# Side-chain changes in a minibinder against a DNA-binding protein

The target is a DNA-binding protein.

Target sequence: MISDANKAVNDLASIVPLLGGSSSRKDYEEARKLVEYLLEHDPGSPLVDMLTARIDAWEDNAVEFEEFNTRFEAGKNGVSLLRVLMQQYGLSQSDFENEIGNKSLVSRFLSGERSLTFDHMRALANRFQIPVSMFVD

Starting binder sequence: MSEREREARRLLFKLKRKIARGGFIDERKYELAIELVSVLERALDAGSERALDVVMRAARRIR

Predicted structure:
């Protein structure tokens, strides 16, 4: 008899239709509110990850998120990571002589005037002890 | 899934939602927040505990 498992799935889909396949804005908004509540009161709930995946999928196809989605994809680059590392470790543009070069050259990479080479990426990855894939565009 | 990965996913959700809701007066803060979210997602994809450590410390300072 499959009744207990089937009932649990149907009950969940009734309460949280986004998990049941709905793509309506109403169901998206309710799911979003639920995750916000769970993050405050029960952040370890398995529903958080399940709902977040469905929420992300809905937002990926929503017109009102188009500008955010575009800027988000544009920020997936090694220069963004370099800026984060500089902020986290209090490093300046003059602190990369061994990996990149002088302050002027680092400034041109940070502005986007130049792109990091694989040799730069490998040196930075080694210095910070993170995978080189973190720097690859 | 490790506790660090779980915490990182929660932080990613909160930051992404905060950014997507808008309300940033300062364009520079908006761009910084997007950069941190993008890097946090990359650290999760890489599966590196060290990368998560580094990025999460930076991201936790966004309010």
């Amino acid at each position: 008899m499959i009744s207990d498992a089937n009932k649990a799935v149907n009950d969940l889909a009734s309460i949280v239709p986004l998990l049941g396949g709905s793509s309506s804005r109403k169901d998206y908004e309710e799911a979003r509110k639920l995750v916000e509540y769970l993050l405050e009161h029960d952040p370890g709930s398995p529903l958080v990850d399940m709902l977040t995946a469905r929420i992300d999928a809905w937002e990926d196809n929503a017109v009102e998120f188009e500008e955010f989605n575009t800027r988000f994809e544009a920020g997936k680059n090694g220069v963004s990571l370099l800026r984060v590392l500089m902020q986290q470790y209090g490093l300046s543009q003059s602190d990369f002589e061994n990996e990149i070069g002088n302050k002027s050259l680092v400034s041109r990479f940070l502005s986007g005037e130049r792109s990091l080479t694989f040799d730069h990426m490998r040196a930075l990855a080694n210095r910070f002890q993170i995978p080189v894939s973190m720097f690859v565009d | 899934m490790s506790e660090r990965e779980r915490e990182a996913r929660r932080l990613l959700f909160k930051l992404k939602r905060k950014i997507a809701r808008g309300g940033f007066i300062d364009e520079r803060k908006y761009e910084l927040a997007i950069e941190l979210v993008s890097v946090l997602e990359r650290a999760l994809d890489a599966g590196s505990e060290r990368a998560l450590d580094v990025v999460m410390r930076a991201a936790r300072r966004i309010r």

All structures and effects on binding described here are computed predictions, not measurements.

## Helix 2 near target Arg71

The first variant combines E27K and E31L in binder helix 2. Glu27 forms a salt bridge with target Arg71, which Glu31 only grazes. Predicted affinity is about the same, and the starting design is kept. Lys27 puts a positive charge near Arg71, but Leu31 now rests against that arginine and binder Tyr30 meets target Glu67. The added packing may offset the lost salt bridge.

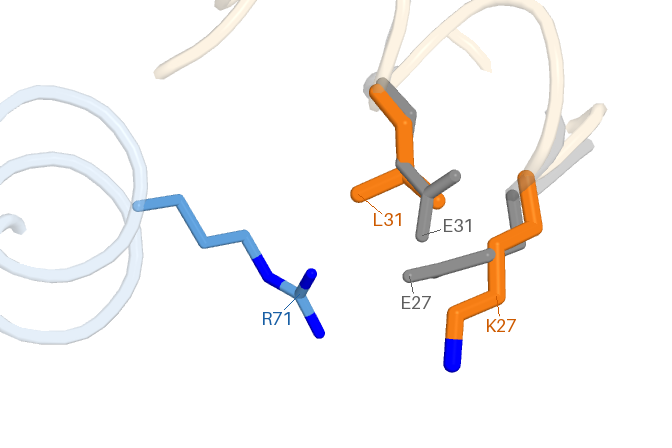
E27K and E31L beside target Arg71, with old side chains in gray, new ones in orange and target residues in blue. Each close-up shows one of several predicted models, with close polar atoms joined by dashes; the description keeps to bonds found in a majority of the models.

## Helix 1 near target Asp56

F13R and K16R both lie in binder helix 1. Phe13 lies against target Val35, Leu39, Thr52 and Ile55, while Lys16 pairs with target Asp56 and touches Phe68. The changes are expected to leave affinity much as it is, and neither is retained. Arg13 forms salt bridges with target Asp56 and Glu59; Arg16 pairs with Glu59 and still touches Phe68. Binder Arg17 loses its own bridge to Glu59. New charge pairing plausibly compensates for the missing aromatic packing.

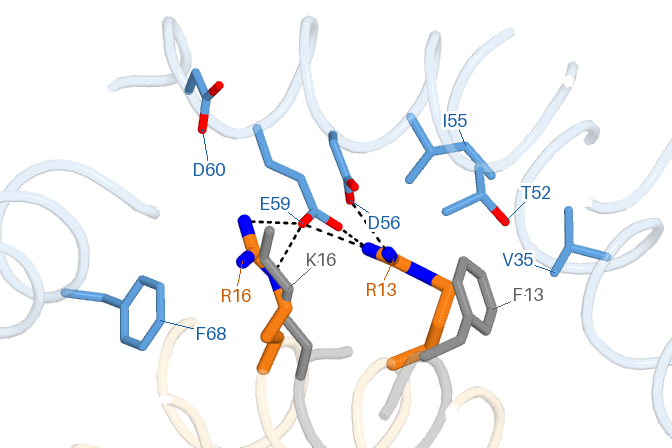
F13R and K16R with target Val35, Ile55, Asp56, Glu59 and Phe68.

K16E alone reverses the charge of the binder lysine that contacts target Asp56 and Phe68. This variant is expected to be a weaker binder and is set aside. Glu16 sits near Asp56 and no longer packs against Phe68, so an attraction has probably become a repulsion on this acidic surface.

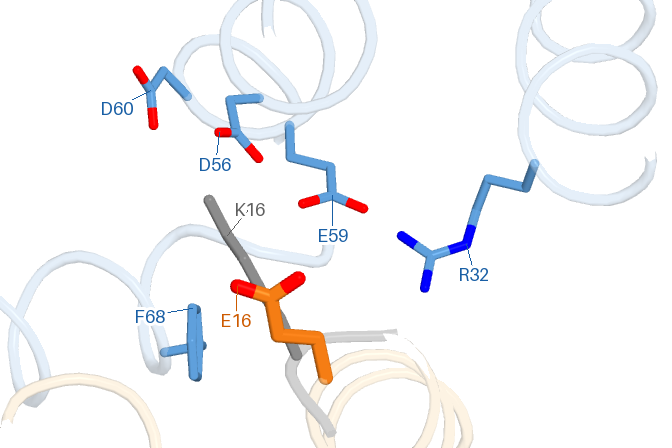
K16E among target Arg32, Asp56, Glu59, Asp60 and Phe68.

## Helices 2 and 3 and their connecting loop

V54I enlarges a residue in binder helix 3 that rests on target Tyr89. Predicted affinity hardly moves, so valine stays. Ile54 makes only glancing contact with target Leu85, Gln88, Tyr89, Phe128 and Ile130, suggesting that the extra carbon finds no snug fit.

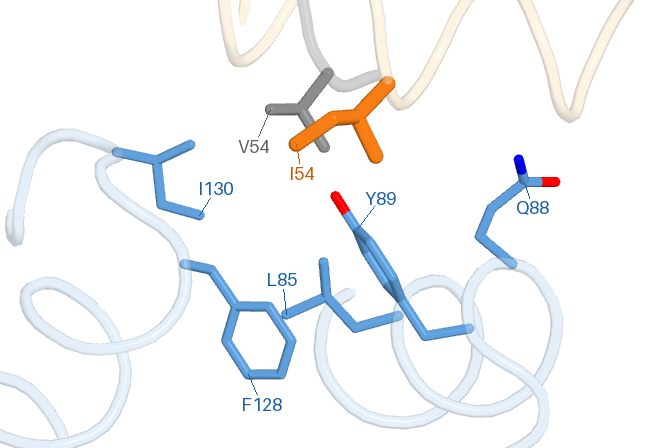
V54I with target Leu85, Gln88, Tyr89, Phe128 and Ile130.

The next variant pairs E41H in helix 2 with S48T in the following loop. Binder Glu41 touches target Phe72 and forms a salt bridge with Lys76, and binder Ser48 lies against target Pro131. No appreciable shift in affinity is expected, and the pair is dropped. His41 keeps the Phe72 contact without the bridge, while Thr48 merely brushes Pro131. Gains elsewhere, including a bridge from binder Lys16 to target Glu59, may balance these losses.

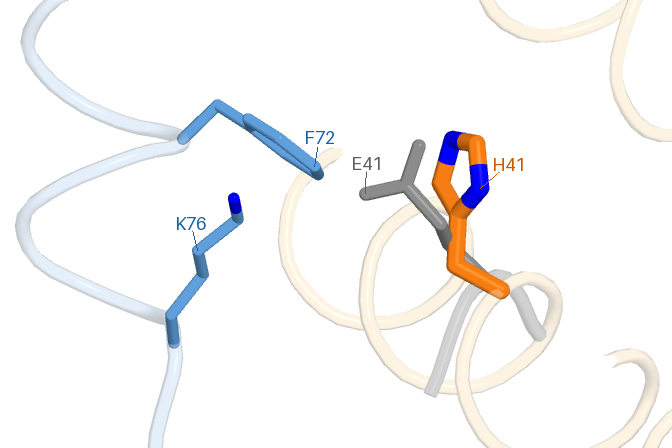
E41H beside target Phe72 and Lys76.

## Helix 1 between target Leu39 and Phe68

F13I and K16L place aliphatic side chains where binder Phe13 covers the target patch around Leu39 and Lys16 pairs with target Asp56. Predicted affinity is far lower, and the changes are discarded. The binder cannot be placed reliably on the target, so new contacts are unknown. Losing the aromatic ring and the positive charge together may leave helix 1 poorly anchored.

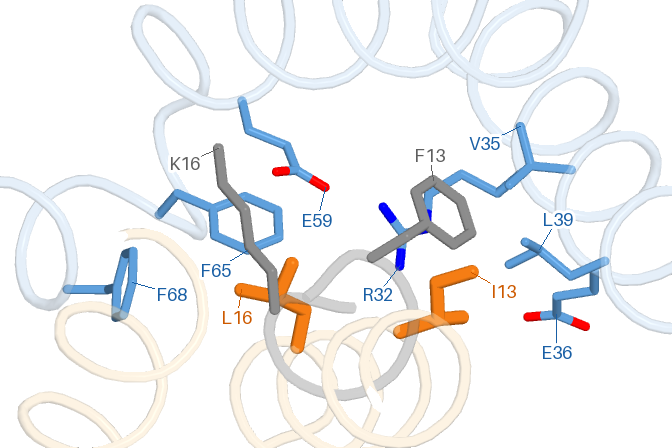
F13I and K16L with target Val35, Leu39, Glu59, Phe65 and Phe68.

F13M and K16Y replace the same binder residues, putting methionine at the Leu39 patch and tyrosine in place of the partner of target Asp56. This pair is expected to reduce affinity greatly and is not kept. The modelled arrangement is again too uncertain to interpret. Unlike the paired arginines, these side chains offer no salt bridges to make up for the original contacts, which may account for the difference.

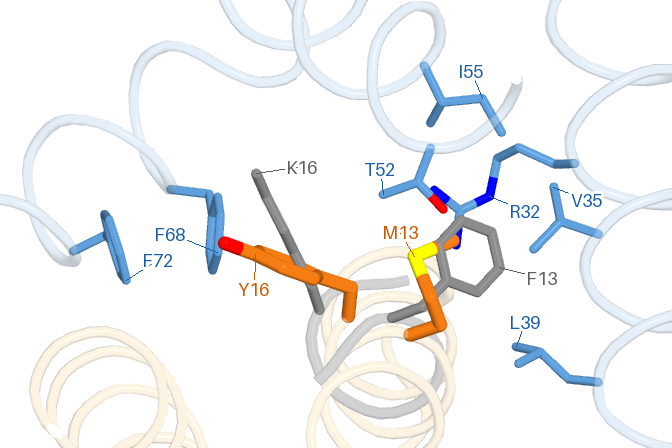
F13M and K16Y with target Val35, Leu39, Ile55, Phe68 and Phe72.

## Helix 2 around target Phe72

S38D alters a binder serine that hydrogen-bonds to the backbone of target Phe72 and fits against Phe72, Gly75 and Lys76. Predicted affinity is essentially unchanged, and serine remains. Asp38 keeps only the Phe72 packing; elsewhere, binder Ala46 reaches target Pro131 and binder Lys16 leaves target Phe68. The serine's hydrogen bond appears dispensable.

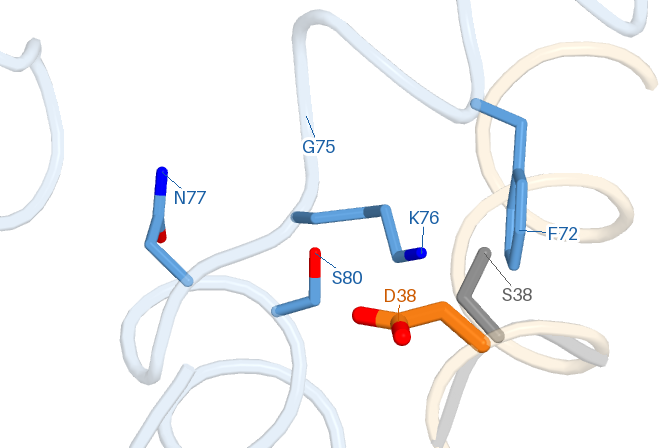
S38D with target Phe72, Gly75, Lys76, Asn77 and Ser80.

E27Y and I34G change binder Glu27, the salt-bridge partner of target Arg71, and binder Ile34, which sits against target Phe68, Arg71 and Phe72. The result is expected to be a much weaker binder and is rejected. No dependable model of the complex emerges. Glycine removes hydrophobic packing and tends to destabilize helices, making it a likely cause, although its effect cannot be separated from that of Tyr27.

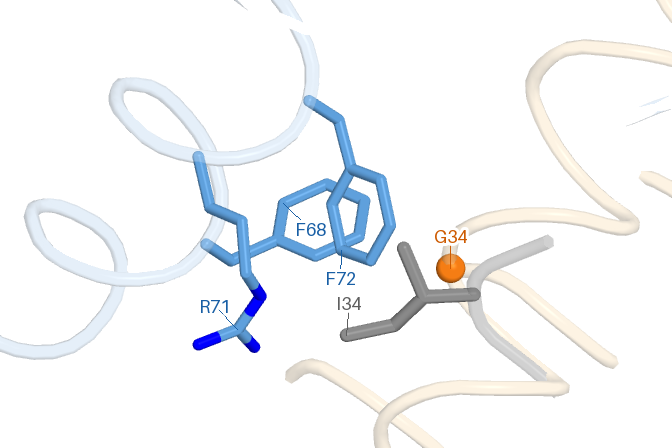
I34G beside target Phe68, Arg71 and Phe72.

S38M replaces the binder serine bonded to target Phe72. It comes with R50Y in helix 3, where binder Arg50 hydrogen-bonds to the backbone of target Phe128 and touches Gln129. Predicted affinity is lower, leaving the starting sequence as the best design so far. Met38 contacts target Phe72 and Gly75, and Tyr50 contacts target Gln129 and Ile130. Both backbone hydrogen bonds disappear, but the cost may instead lie in accommodating bulky replacements.

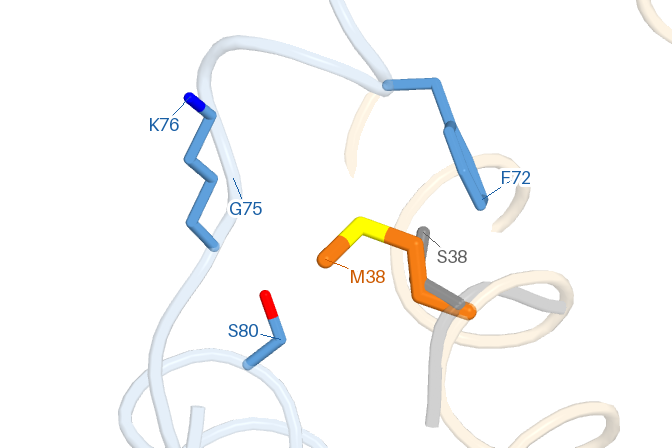
S38M with target Phe72, Gly75, Lys76 and Ser80.

## Helix 1 near target Leu39 and Pro43

R10T shortens a binder arginine that leans on target Leu39. Affinity is expected to stay similar, and the change is not adopted. Thr10 also reaches Leu39, so this contact seems to need neither length nor charge.

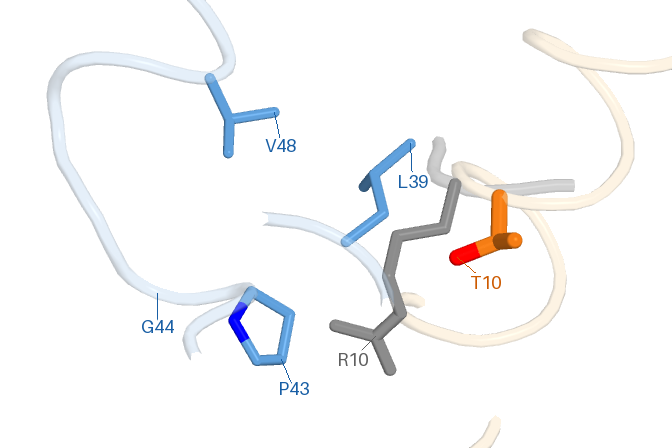
R10T with target Leu39, Pro43, Gly44 and Val48.

R6M and R10V replace binder Arg6, which skims target Gly44, and binder Arg10 beside target Leu39. Predicted affinity is comparable to that of the best design so far, which keeps both arginines. Met6 meets target Pro43 and Val10 preserves the Leu39 contact. Added hydrophobicity here apparently contributes little.

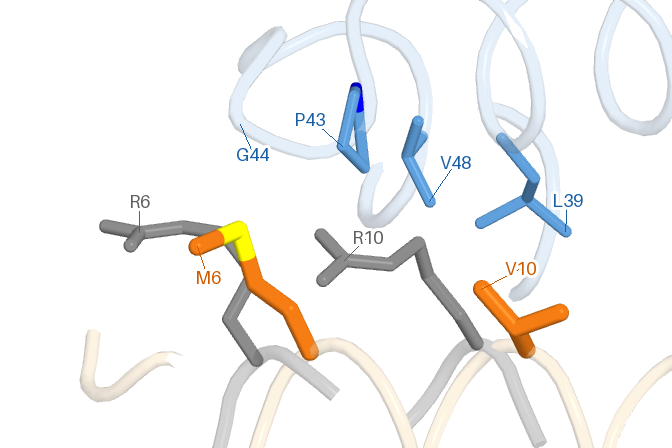
R6M and R10V with target Leu39, Pro43, Gly44 and Val48.

## Helix 2 from target Phe68 to Gln87

S38A and R50G trim binder Ser38 and Arg50, which hydrogen-bond to the target backbone at Phe72 and Phe128, respectively. Together they are expected to enhance affinity, and this variant becomes the best design so far. Ala38 fits against target Phe72 and Gly75, while Gly50 scarcely reaches target Ile130. The contacts do not explain the gain. Since Met38 with Tyr50 loses the same bonds and fares worse, small size at one or both positions may let the surfaces settle together.

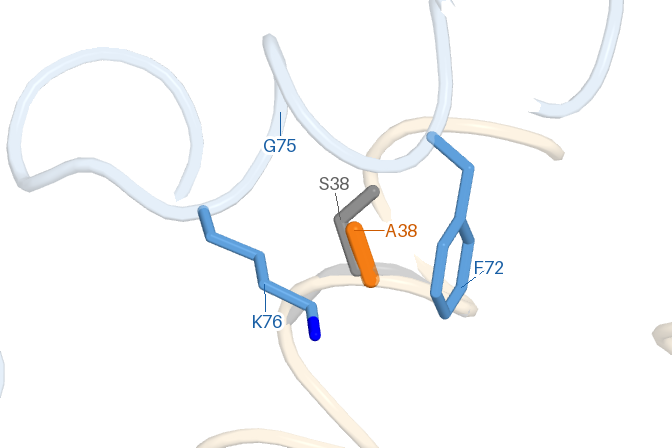
S38A beside target Phe72, Gly75 and Lys76.

On this background, L32R replaces a binder leucine in marginal contact with target Gln87. Predicted affinity is higher, and the change is carried forward. Binder Arg32 lies near target Arg83, a like-charge pairing that does not account for the result. Elsewhere, binder Arg42 gains packing against target Asn77, while binder Glu41 approaches the similarly charged target Glu73. The benefit may be indirect, perhaps from making an exposed position polar.

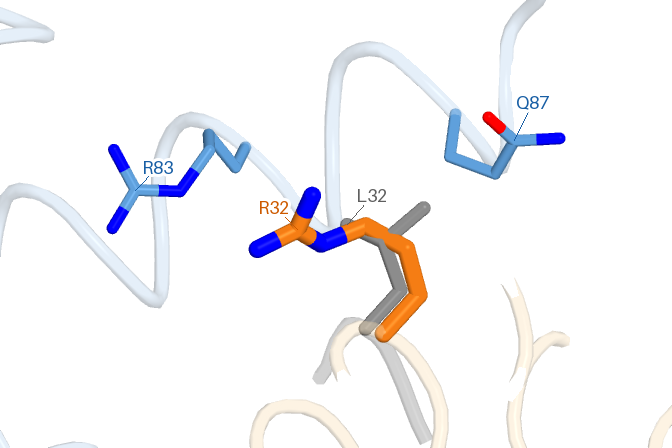
L32R beside target Arg83 and Gln87.

I34V and E41D each shorten a binder side chain by one carbon. Ile34 contacts target Phe68, Arg71 and Phe72; Glu41 touches target Phe72 and bridges to Lys76, but lies near Glu73. The variant is expected to be a stronger binder, and both changes are kept. Val34 and Asp41 preserve the packing and the salt bridge, the close approach to Glu73 is gone, and binder Glu31 now lies against target Arg71. Reduced repulsion may help, though neither change is tested alone.

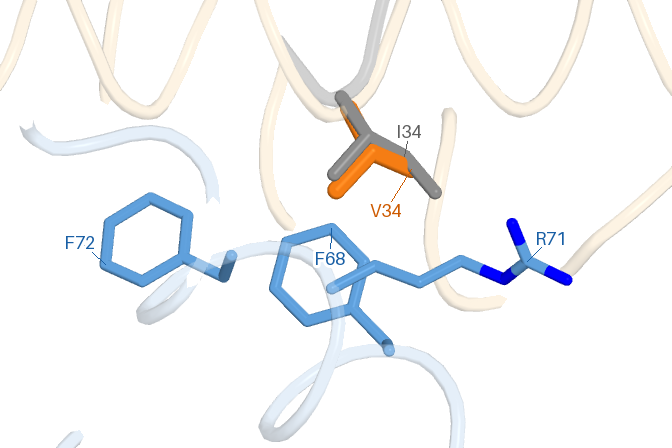
I34V beside target Phe68, Arg71 and Phe72.

## Helix 1 near target Asp56 and Phe68

K16R and I19A are added next. Binder Lys16 pairs with target Asp56, and both it and binder Ile19 touch target Phe68. The pair is expected to enhance affinity and is retained. Arg16 forms salt bridges with target Asp56, Glu59 and Asp60 and lies against Phe68 and Phe72, while Ala19 still reaches Phe68. Binder Arg21 also gains a hydrogen bond to target Tyr28. Arginine's broad charged group probably suits the acidic cluster, but K16R brings no net gain alongside F13R, so the benefit may depend on Phe13 or Ala19.

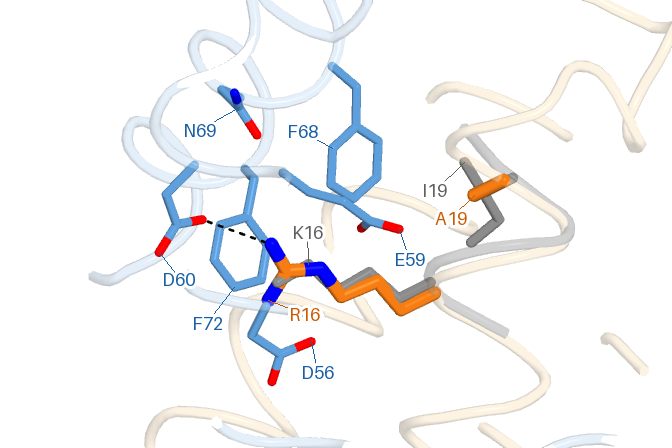
K16R and I19A with target Asp56, Glu59, Asp60, Phe68 and Phe72.

## The whole interface

The best design overall carries K16R, I19A, L32R, I34V, S38A, E41D and R50G. Its predicted affinity is far higher than that of the starting design, and its interface is modelled with confidence.

Final binder sequence: MSEREREARRLLFKLRRKAARGGFIDERKYERAVELVAVLDRALDAGSEGALDVVMRAARRIR

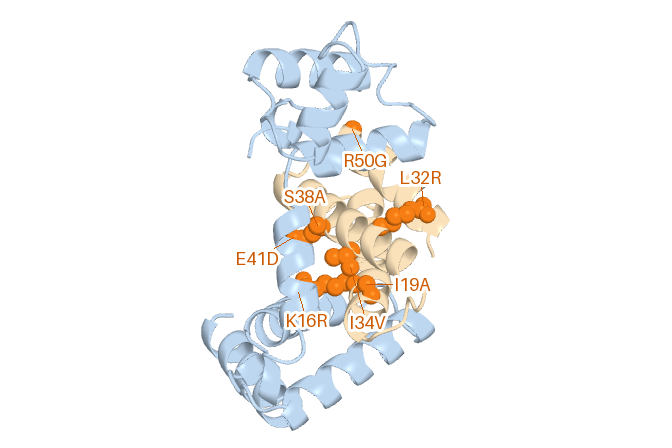
The final complex, with the target in pale blue, the binder in pale orange and side chains that differ from the start as orange spheres.

On binder helix 1, the predictions favor a positive residue at position 16 facing target Asp56, Glu59 and Asp60. The best combination has arginine there, alanine at 19 and phenylalanine at 13 over the target patch of Val35, Leu39 and Ile55. Binder positions 6 and 10 are more permissive.

On helix 2, they favor a compact hydrophobic residue at 34 against target Phe68 and Phe72, a short acid at 41 beside target Lys76, and arginine over leucine at 32. Small residues at binder positions 38 and 50 are favored as a pair. Binder Glu35, Val39, Arg42 and Ala51 extend the modelled interface across target Arg83, Val84 and Met134, although their alternatives are untested.

The predictions argue against an acid at binder position 16 and against three combinations: uncharged replacements for both Phe13 and Lys16, glycine at 34 with tyrosine at 27, and methionine at 38 with tyrosine at 50.